# A nanobody against a PTS EIIA type-2 domain

The target is a PTS EIIA type-2 domain-containing protein from Bacillota.

Target sequence: MMKTKLILDKNVIVPNRDEWLKHVAGIIPDFVDDSTPLIHALSNREEIGSTRLAEKLVMPHVVMPGIADSYLIVSQLESPVEWFDNHSVDTGTFLIVEGNDEAISNFVVHMADDSFVERLCERGIEKKTIESLLKE

Starting nanobody, numbered sequentially rather than by an antibody scheme: QLQLVESGGGLVQPGGSLRLSCEASGFTIVPFGMGWYRQAPGKQRELVAFILDDGFSAYADSVKGRFTISRDNAKNTVYLQMNSLRPEDTAIYYCAAKGFGEFAGLRYWGKGTPVTVSS

Modelled complex:
């Protein structure tokens, strides 16, 4: 089983959505030299329907065959940006998935719980806390 | 009148199968994530399966490999195919909708359909 990488990306400063997407792509080794395939996939997914599932939180998710690992990136902005649906958001849970992945599936199950979603928006949350909540 | 109506529950022997249906009326499921929850007597309600508006699906560990959630937006319906049923799957099964985008924050619940798995 390919490993899923959980990244807590705190204190992010970007001027807008497009720069946020470039920042997130830069975390993933497969896209460091060319973020275009990932950004296009994320943008195309938003055209199907907004991935915003709470007031200021989005859950962009795409399948990217051939990447080395799946990624779960919890990205927290210092200042909000306008998302694809023209709403101001400040938290994104980016799911960049190589294929079927048990850890990603488990995360999506937890995202159906509003209290878990609220915990991901807390600026003081730590990676260890997220890992512990996902094991419950 | 916004409603989610479950059907397909019943009594089944261990190892058997059931298919639950949940039809929405008064709203379209298109911009909603849809879920099946269950509640056994004396236990907390738990998420069983969840399917996003784009078809991405996820399952609780206790049902992986045995249950399949699916959606048919044209029929405004979500399904739960339950195979290899066990006595511990006995519960009332509830359909739920969770809004995305302009519907973020909205949540609708069905009234439930009982499932009993017994020898």

All structures and effects on binding described here are computed, not measured.

## CDR3 and the target's Arg52–Ala54 loop

Variant 1 combines p.Ala104Pro and p.Arg107Tyr in CDR3. The binder's Ala104 lies against target Arg52, Leu53 and Ala54, while its Arg107 forms a salt bridge with target Asp114 and a hydrogen bond to the Ala112 backbone. The pair is predicted to be damaging, so the starting sequence remains the working design. Proline keeps alanine's contacts and tyrosine hydrogen-bonds to both of arginine's partners, but the salt bridge is gone. Either the lost charge or a stiffer loop could be responsible.

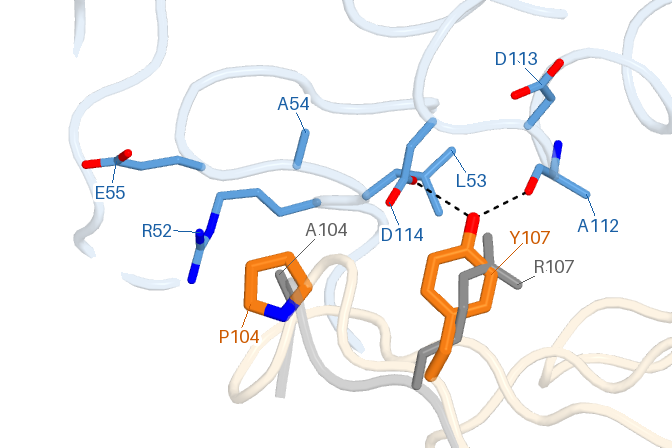
Substitutions p.Ala104Pro and p.Arg107Tyr near target Arg52–Glu55 and Ala112–Asp114, with old side chains gray, new ones orange and target residues blue. The close-ups each come from a single predicted structure, whose polar contacts are dashed; the discussion ignores those that don't recur across predictions.

Variant 2 introduces p.Phe100Leu in CDR3, where the aromatic ring rests on target Thr51 and Leu53. The modelled interaction gets stronger, and Leu100 enters the working design. Leucine retains only the Leu53 contact. Elsewhere, binder Asp54 gains target Ile48 and binder Phe56 gains target His61, although some other contacts lapse. The smaller hydrophobic group may let CDR2 settle more favorably.

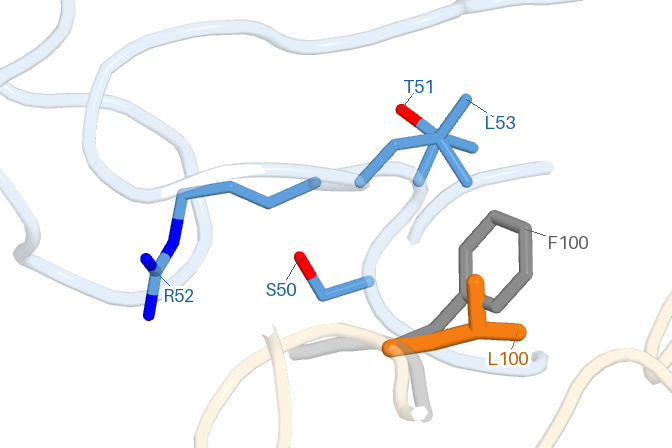
Substitution p.Phe100Leu beside target Thr51 and Leu53.

Variant 3 pairs p.Pro31Gly, at a CDR1 position with no persistent target contact, with p.Ala104Val, where alanine now touches only target Ala54. The pair is predicted to be tolerated, with no clear gain, and is not kept. Glycine makes no lasting contact either, while valine spans target Arg52, Leu53 and Ala54. Losses elsewhere, including that between binder Leu52 and target Met59, may offset the added packing.

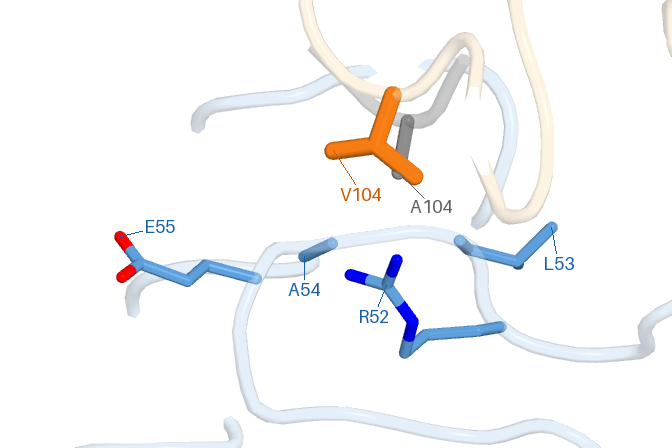
Substitution p.Ala104Val beside target Arg52, Leu53 and Ala54.

Variant 4 carries p.Leu100Asp, replacing the CDR3 leucine that meets target Leu53. By the model, it is far less likely to bind. No reliable placement on the target emerges, so new contacts cannot be assigned. A plausible cause is the cost of stripping water from a carboxylate next to a nonpolar partner.

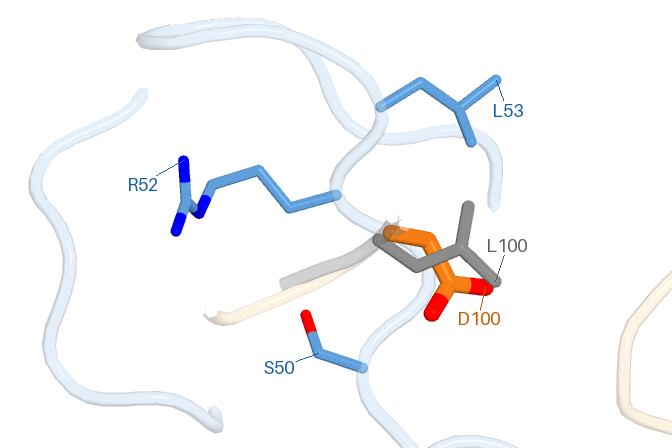
Substitution p.Leu100Asp with target Ser50, Arg52 and Leu53.

## Around target Arg45 and Asp114

Variant 5 joins p.Asp54Trp in CDR2 to p.Gly101Ser in CDR3. The aspartate forms a salt bridge with target Arg45, hydrogen-bonds to His61 and touches Ile48; the glycine bonds backbone to backbone with target Arg52. The modelled interaction gets much weaker. In a shifted pose, tryptophan lies against target His61, Val62, Val63 and Val97, without the salt bridge. Serine keeps a hydrogen bond to target Arg52 but loses the main-chain pairing. Either disruption could contribute.

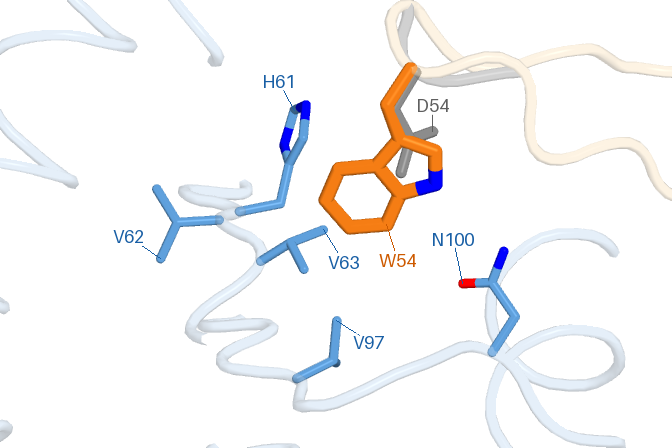
Substitution p.Asp54Trp near target His61, Val62, Val63 and Val97, with the old binder superposed on the new pose.

Variant 6 makes p.Lys98Leu in CDR3. The lysine lies along target Leu53 and pairs its charge with target Asp114. This substitution is expected to hurt greatly. Leucine touches target Ala112 instead, and binder Arg107 loses its hydrogen bond to that residue's backbone. Lysine probably suits the site because it offers both a nonpolar stem and a charged tip, and leucine cannot replace the tip.

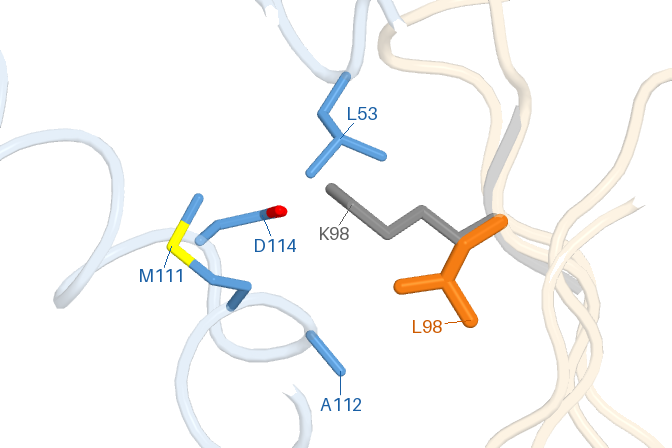
Substitution p.Lys98Leu among target Leu53, Ala112 and Asp114.

Variant 7 has p.Asp54Thr alone, changing the CDR2 partner of target Arg45, Ile48 and His61. It is expected to be a much weaker binder. Threonine keeps only the Ile48 contact, and the backbone hydrogen bond between binder Tyr59 and target Ser105 also disappears. A small neutral side chain apparently cannot stand in for a carboxylate that engages arginine and histidine together.

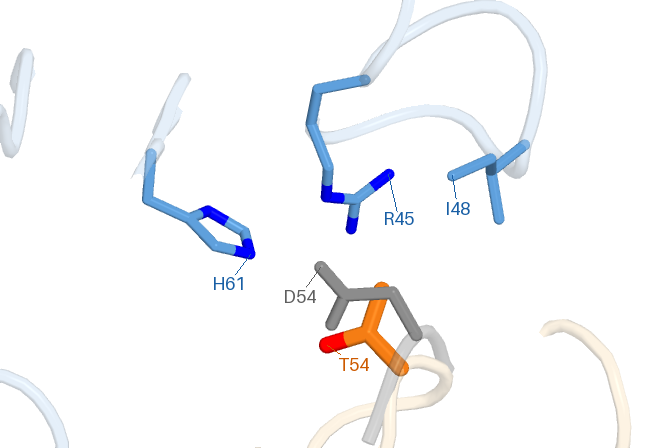
Substitution p.Asp54Thr with target Arg45, Ile48 and His61.

Variant 8 combines p.Asp54Thr with p.Arg107Asn, at positions that form salt bridges with target Arg45 and Asp114, respectively. Relative to the working design, the pair is predicted to be severely damaging. Threonine again reaches only target Ile48, and the short asparagine just grazes Asp114. Lost charge pairing is a likely cause, but p.Asp54Thr is so costly alone that the share of p.Arg107Asn is unclear.

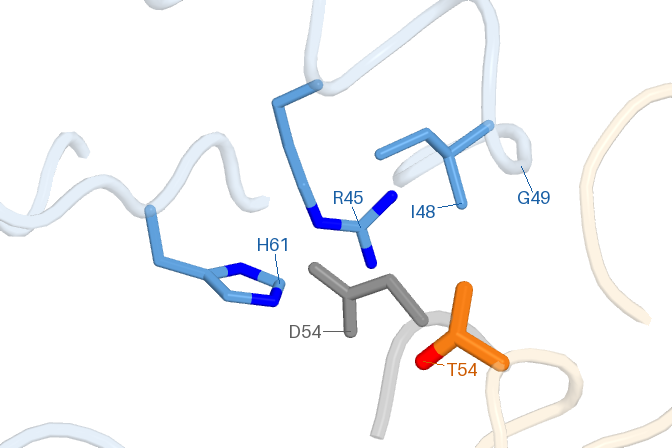
Substitution p.Asp54Thr near target Arg45, Ile48, Gly49 and His61.

## The CDR2 face and the tip of CDR3

Variant 9 brings together p.Ala58Met in CDR2 and p.Gly101Lys in CDR3. The alanine sits against Ser105 and Val108 of a target helix, and the glycine pairs with the backbone of target Arg52. The model finds this variant far less likely to bind. Its position on the target is uncertain, leaving no contacts to interpret. Both substitutions put long side chains where the chains approach closely, so crowding at either site is possible.

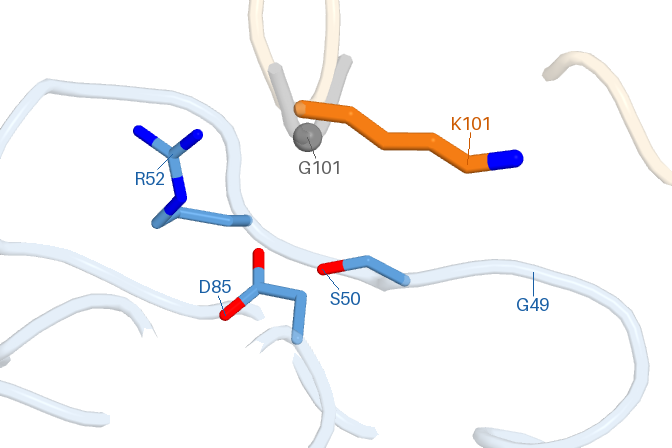
Substitution p.Gly101Lys with target Gly49, Ser50, Arg52 and Asp85.

Variant 10 alters CDR3 with p.Glu102Tyr and p.Ala104Tyr. The binder's Glu102 only brushes target Arg52, and its Ala104 touches target Ala54. Together the substitutions are expected to hurt badly. Tyr102 reaches target Asp85 and His87, hydrogen-bonding to the Asp85 backbone, while Tyr104 covers target Leu53, Ala54 and Glu55. However, binder Lys98 parts from target Leu53, and binder Leu47 from target Ala112. The rings may displace existing packing, though the contacts do not readily explain so large a decline.

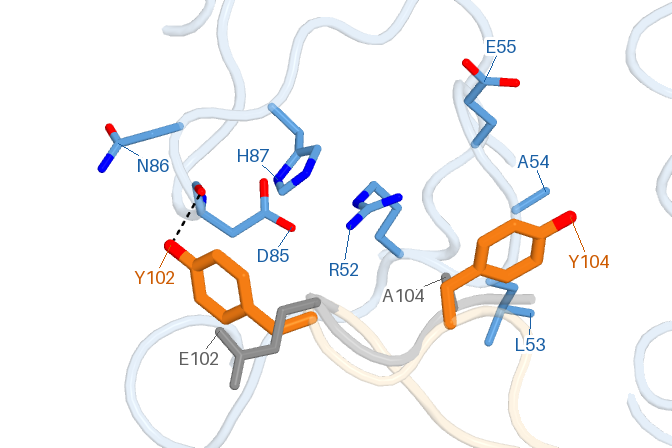
Substitutions p.Glu102Tyr and p.Ala104Tyr near target Arg52–Glu55 and Asp85–His87.

Variant 11 places p.Leu52His and p.Phe56Gln in CDR2. The leucine contacts target Met59 and His61, and the phenylalanine contacts target His61 and Val108. The modelled interaction becomes far weaker, and no dependable binding geometry is found. This largely nonpolar patch probably prefers hydrophobic partners to side chains that need hydrogen bonds, although the two effects cannot be separated.

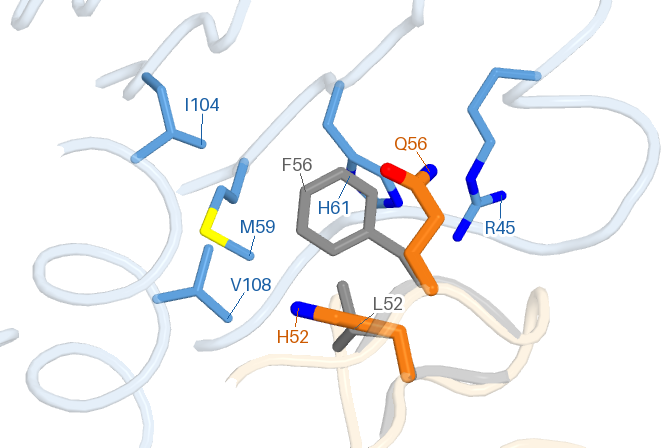
Substitutions p.Leu52His and p.Phe56Gln near target Met59, His61 and Val108, with the variant superposed on the earlier design's pose.

## The target's Ser50–Ala54 loop and the charges around it

Variant 12 combines p.Val30Ser, at a CDR1 position without a stable target contact, and p.Leu100Phe, at the CDR3 contact with target Leu53. It is expected to be a weaker binder. Serine stays unengaged, while phenylalanine regains target Thr51. The CDR2 contacts with target Ile48 and His61 that appear in variant 2 are lost again. This reversal supports a preference for leucine, though an effect of Ser30 is not excluded.

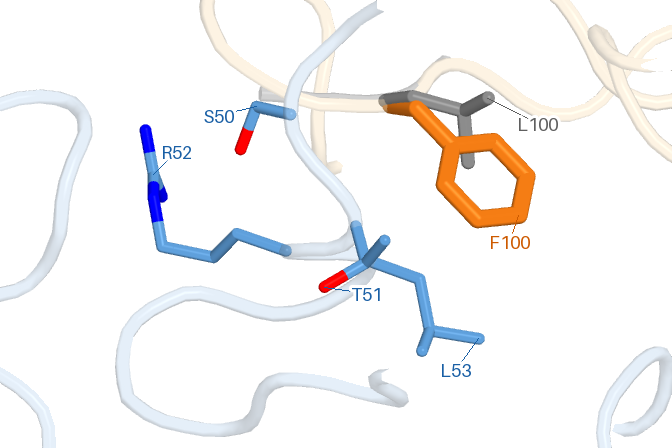
Substitution p.Leu100Phe beside target Thr51 and Leu53.

Variant 13 makes p.Arg107Asp in CDR3, where arginine engages target Asp114 and the Ala112 backbone. The substitution is predicted to be highly damaging. Both interactions vanish, and the new carboxylate sits close to that of target Asp114. Repulsion in place of attraction is the likely reason, perhaps compounded by binder Lys98 losing touch with target Leu53.

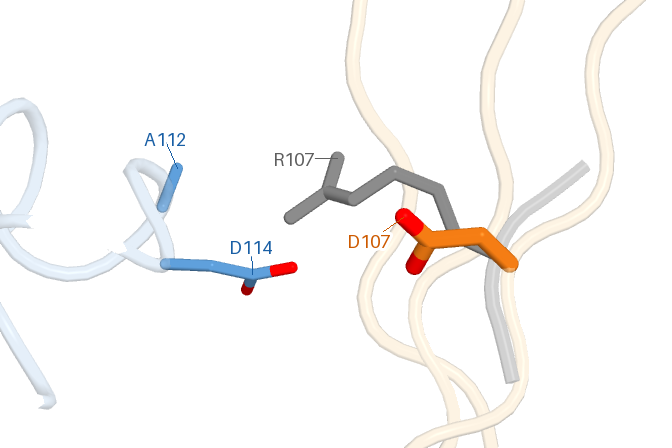
Substitution p.Arg107Asp with target Ala112 and Asp114.

Variant 14 pairs p.Asp53Asn in CDR2 with p.Ala104Val in CDR3. The aspartate forms a salt bridge with target Arg45, and the alanine touches target Ala54. By the model, this variant is more likely to bind, and both substitutions join Leu100 in the working design. Asparagine hydrogen-bonds to target Arg45 and the Ser50 backbone, valine spans target Arg52 to Ala54, and binder Lys98 gains a hydrogen bond to the target's Leu53 backbone. An amide can donate as well as accept hydrogen bonds, which may repay the lost charge. Since Val104 brings no gain in variant 3, Asn53 or the combination may be responsible, but neither substitution is tested alone.

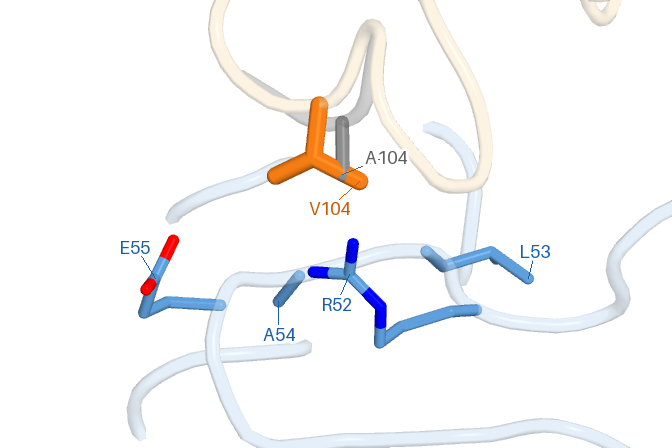
Substitution p.Ala104Val alongside target Arg52–Glu55.

Variant 15 changes the same positions with p.Asn53His and p.Val104Pro. The asparagine bonds to target Arg45 and Ser50, and the valine covers target Arg52 to Ala54. A much weaker binder is expected, and the pair is not kept. The model cannot place it with confidence. Histidine may fit the polar site poorly, or proline may restrict CDR3, but no contacts are available to decide.

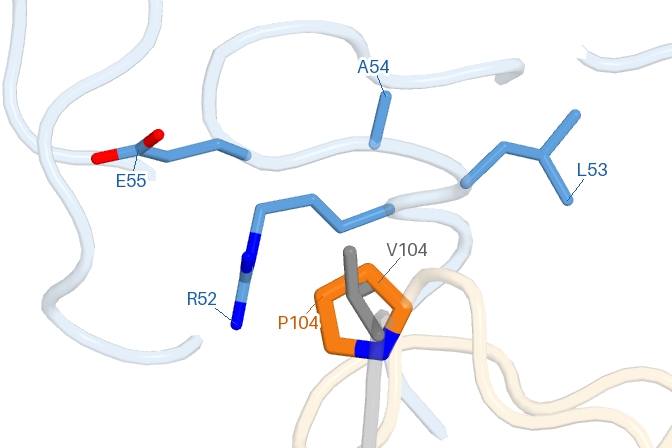
Substitution p.Val104Pro alongside target Arg52–Glu55.

## The interface as a whole

The best design is variant 14, carrying p.Asp53Asn, p.Phe100Leu and p.Ala104Val. Its interface is predicted with confidence, and it is expected to be a much stronger binder than the starting nanobody.

Final sequence: QLQLVESGGGLVQPGGSLRLSCEASGFTIVPFGMGWYRQAPGKQRELVAFILNDGFSAYADSVKGRFTISRDNAKNTVYLQMNSLRPEDTAIYYCAAKGLGEFVGLRYWGKGTPVTVSS

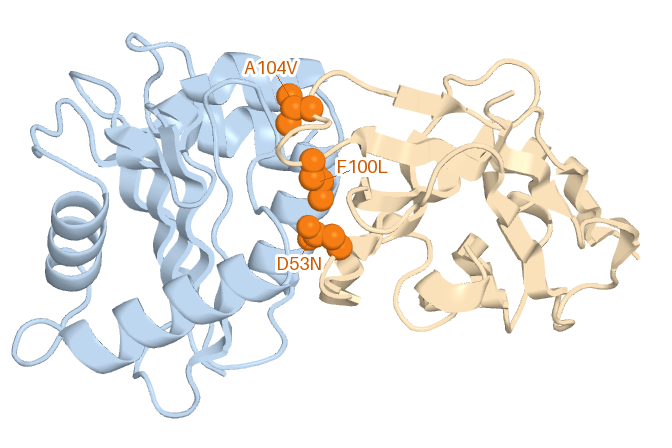
The final complex, with the target pale blue, the binder pale orange and side chains that differ from the start as orange spheres.

The predictions favor complementary charges at two sites: binder Asp54 facing target Arg45 and His61, and binder Lys98 and Arg107 facing target Asp114. Single substitutions support each of these positions. Not every salt bridge is needed, since neutral Asn53 is favored in the binder when accompanied by Val104.

Along the target loop around Leu53, the model prefers moderate aliphatic side chains: leucine over phenylalanine or aspartate at binder position 100, and valine or alanine at 104. Evidence from paired substitutions, which is less decisive, supports keeping the binder's Leu52 and Phe56 hydrophobic against target Met59, His61 and Val108. It also supports keeping binder Ala58 small and retaining Gly101 for backbone pairing.

The predictions argue against removing the charges at binder positions 54 and 98, placing an acid beside target Asp114 or Leu53 and, more tentatively, introducing proline at binder position 104 or bulky groups at close contacts. Extra contacts do not in themselves make a better predicted binder when established ones are lost in exchange.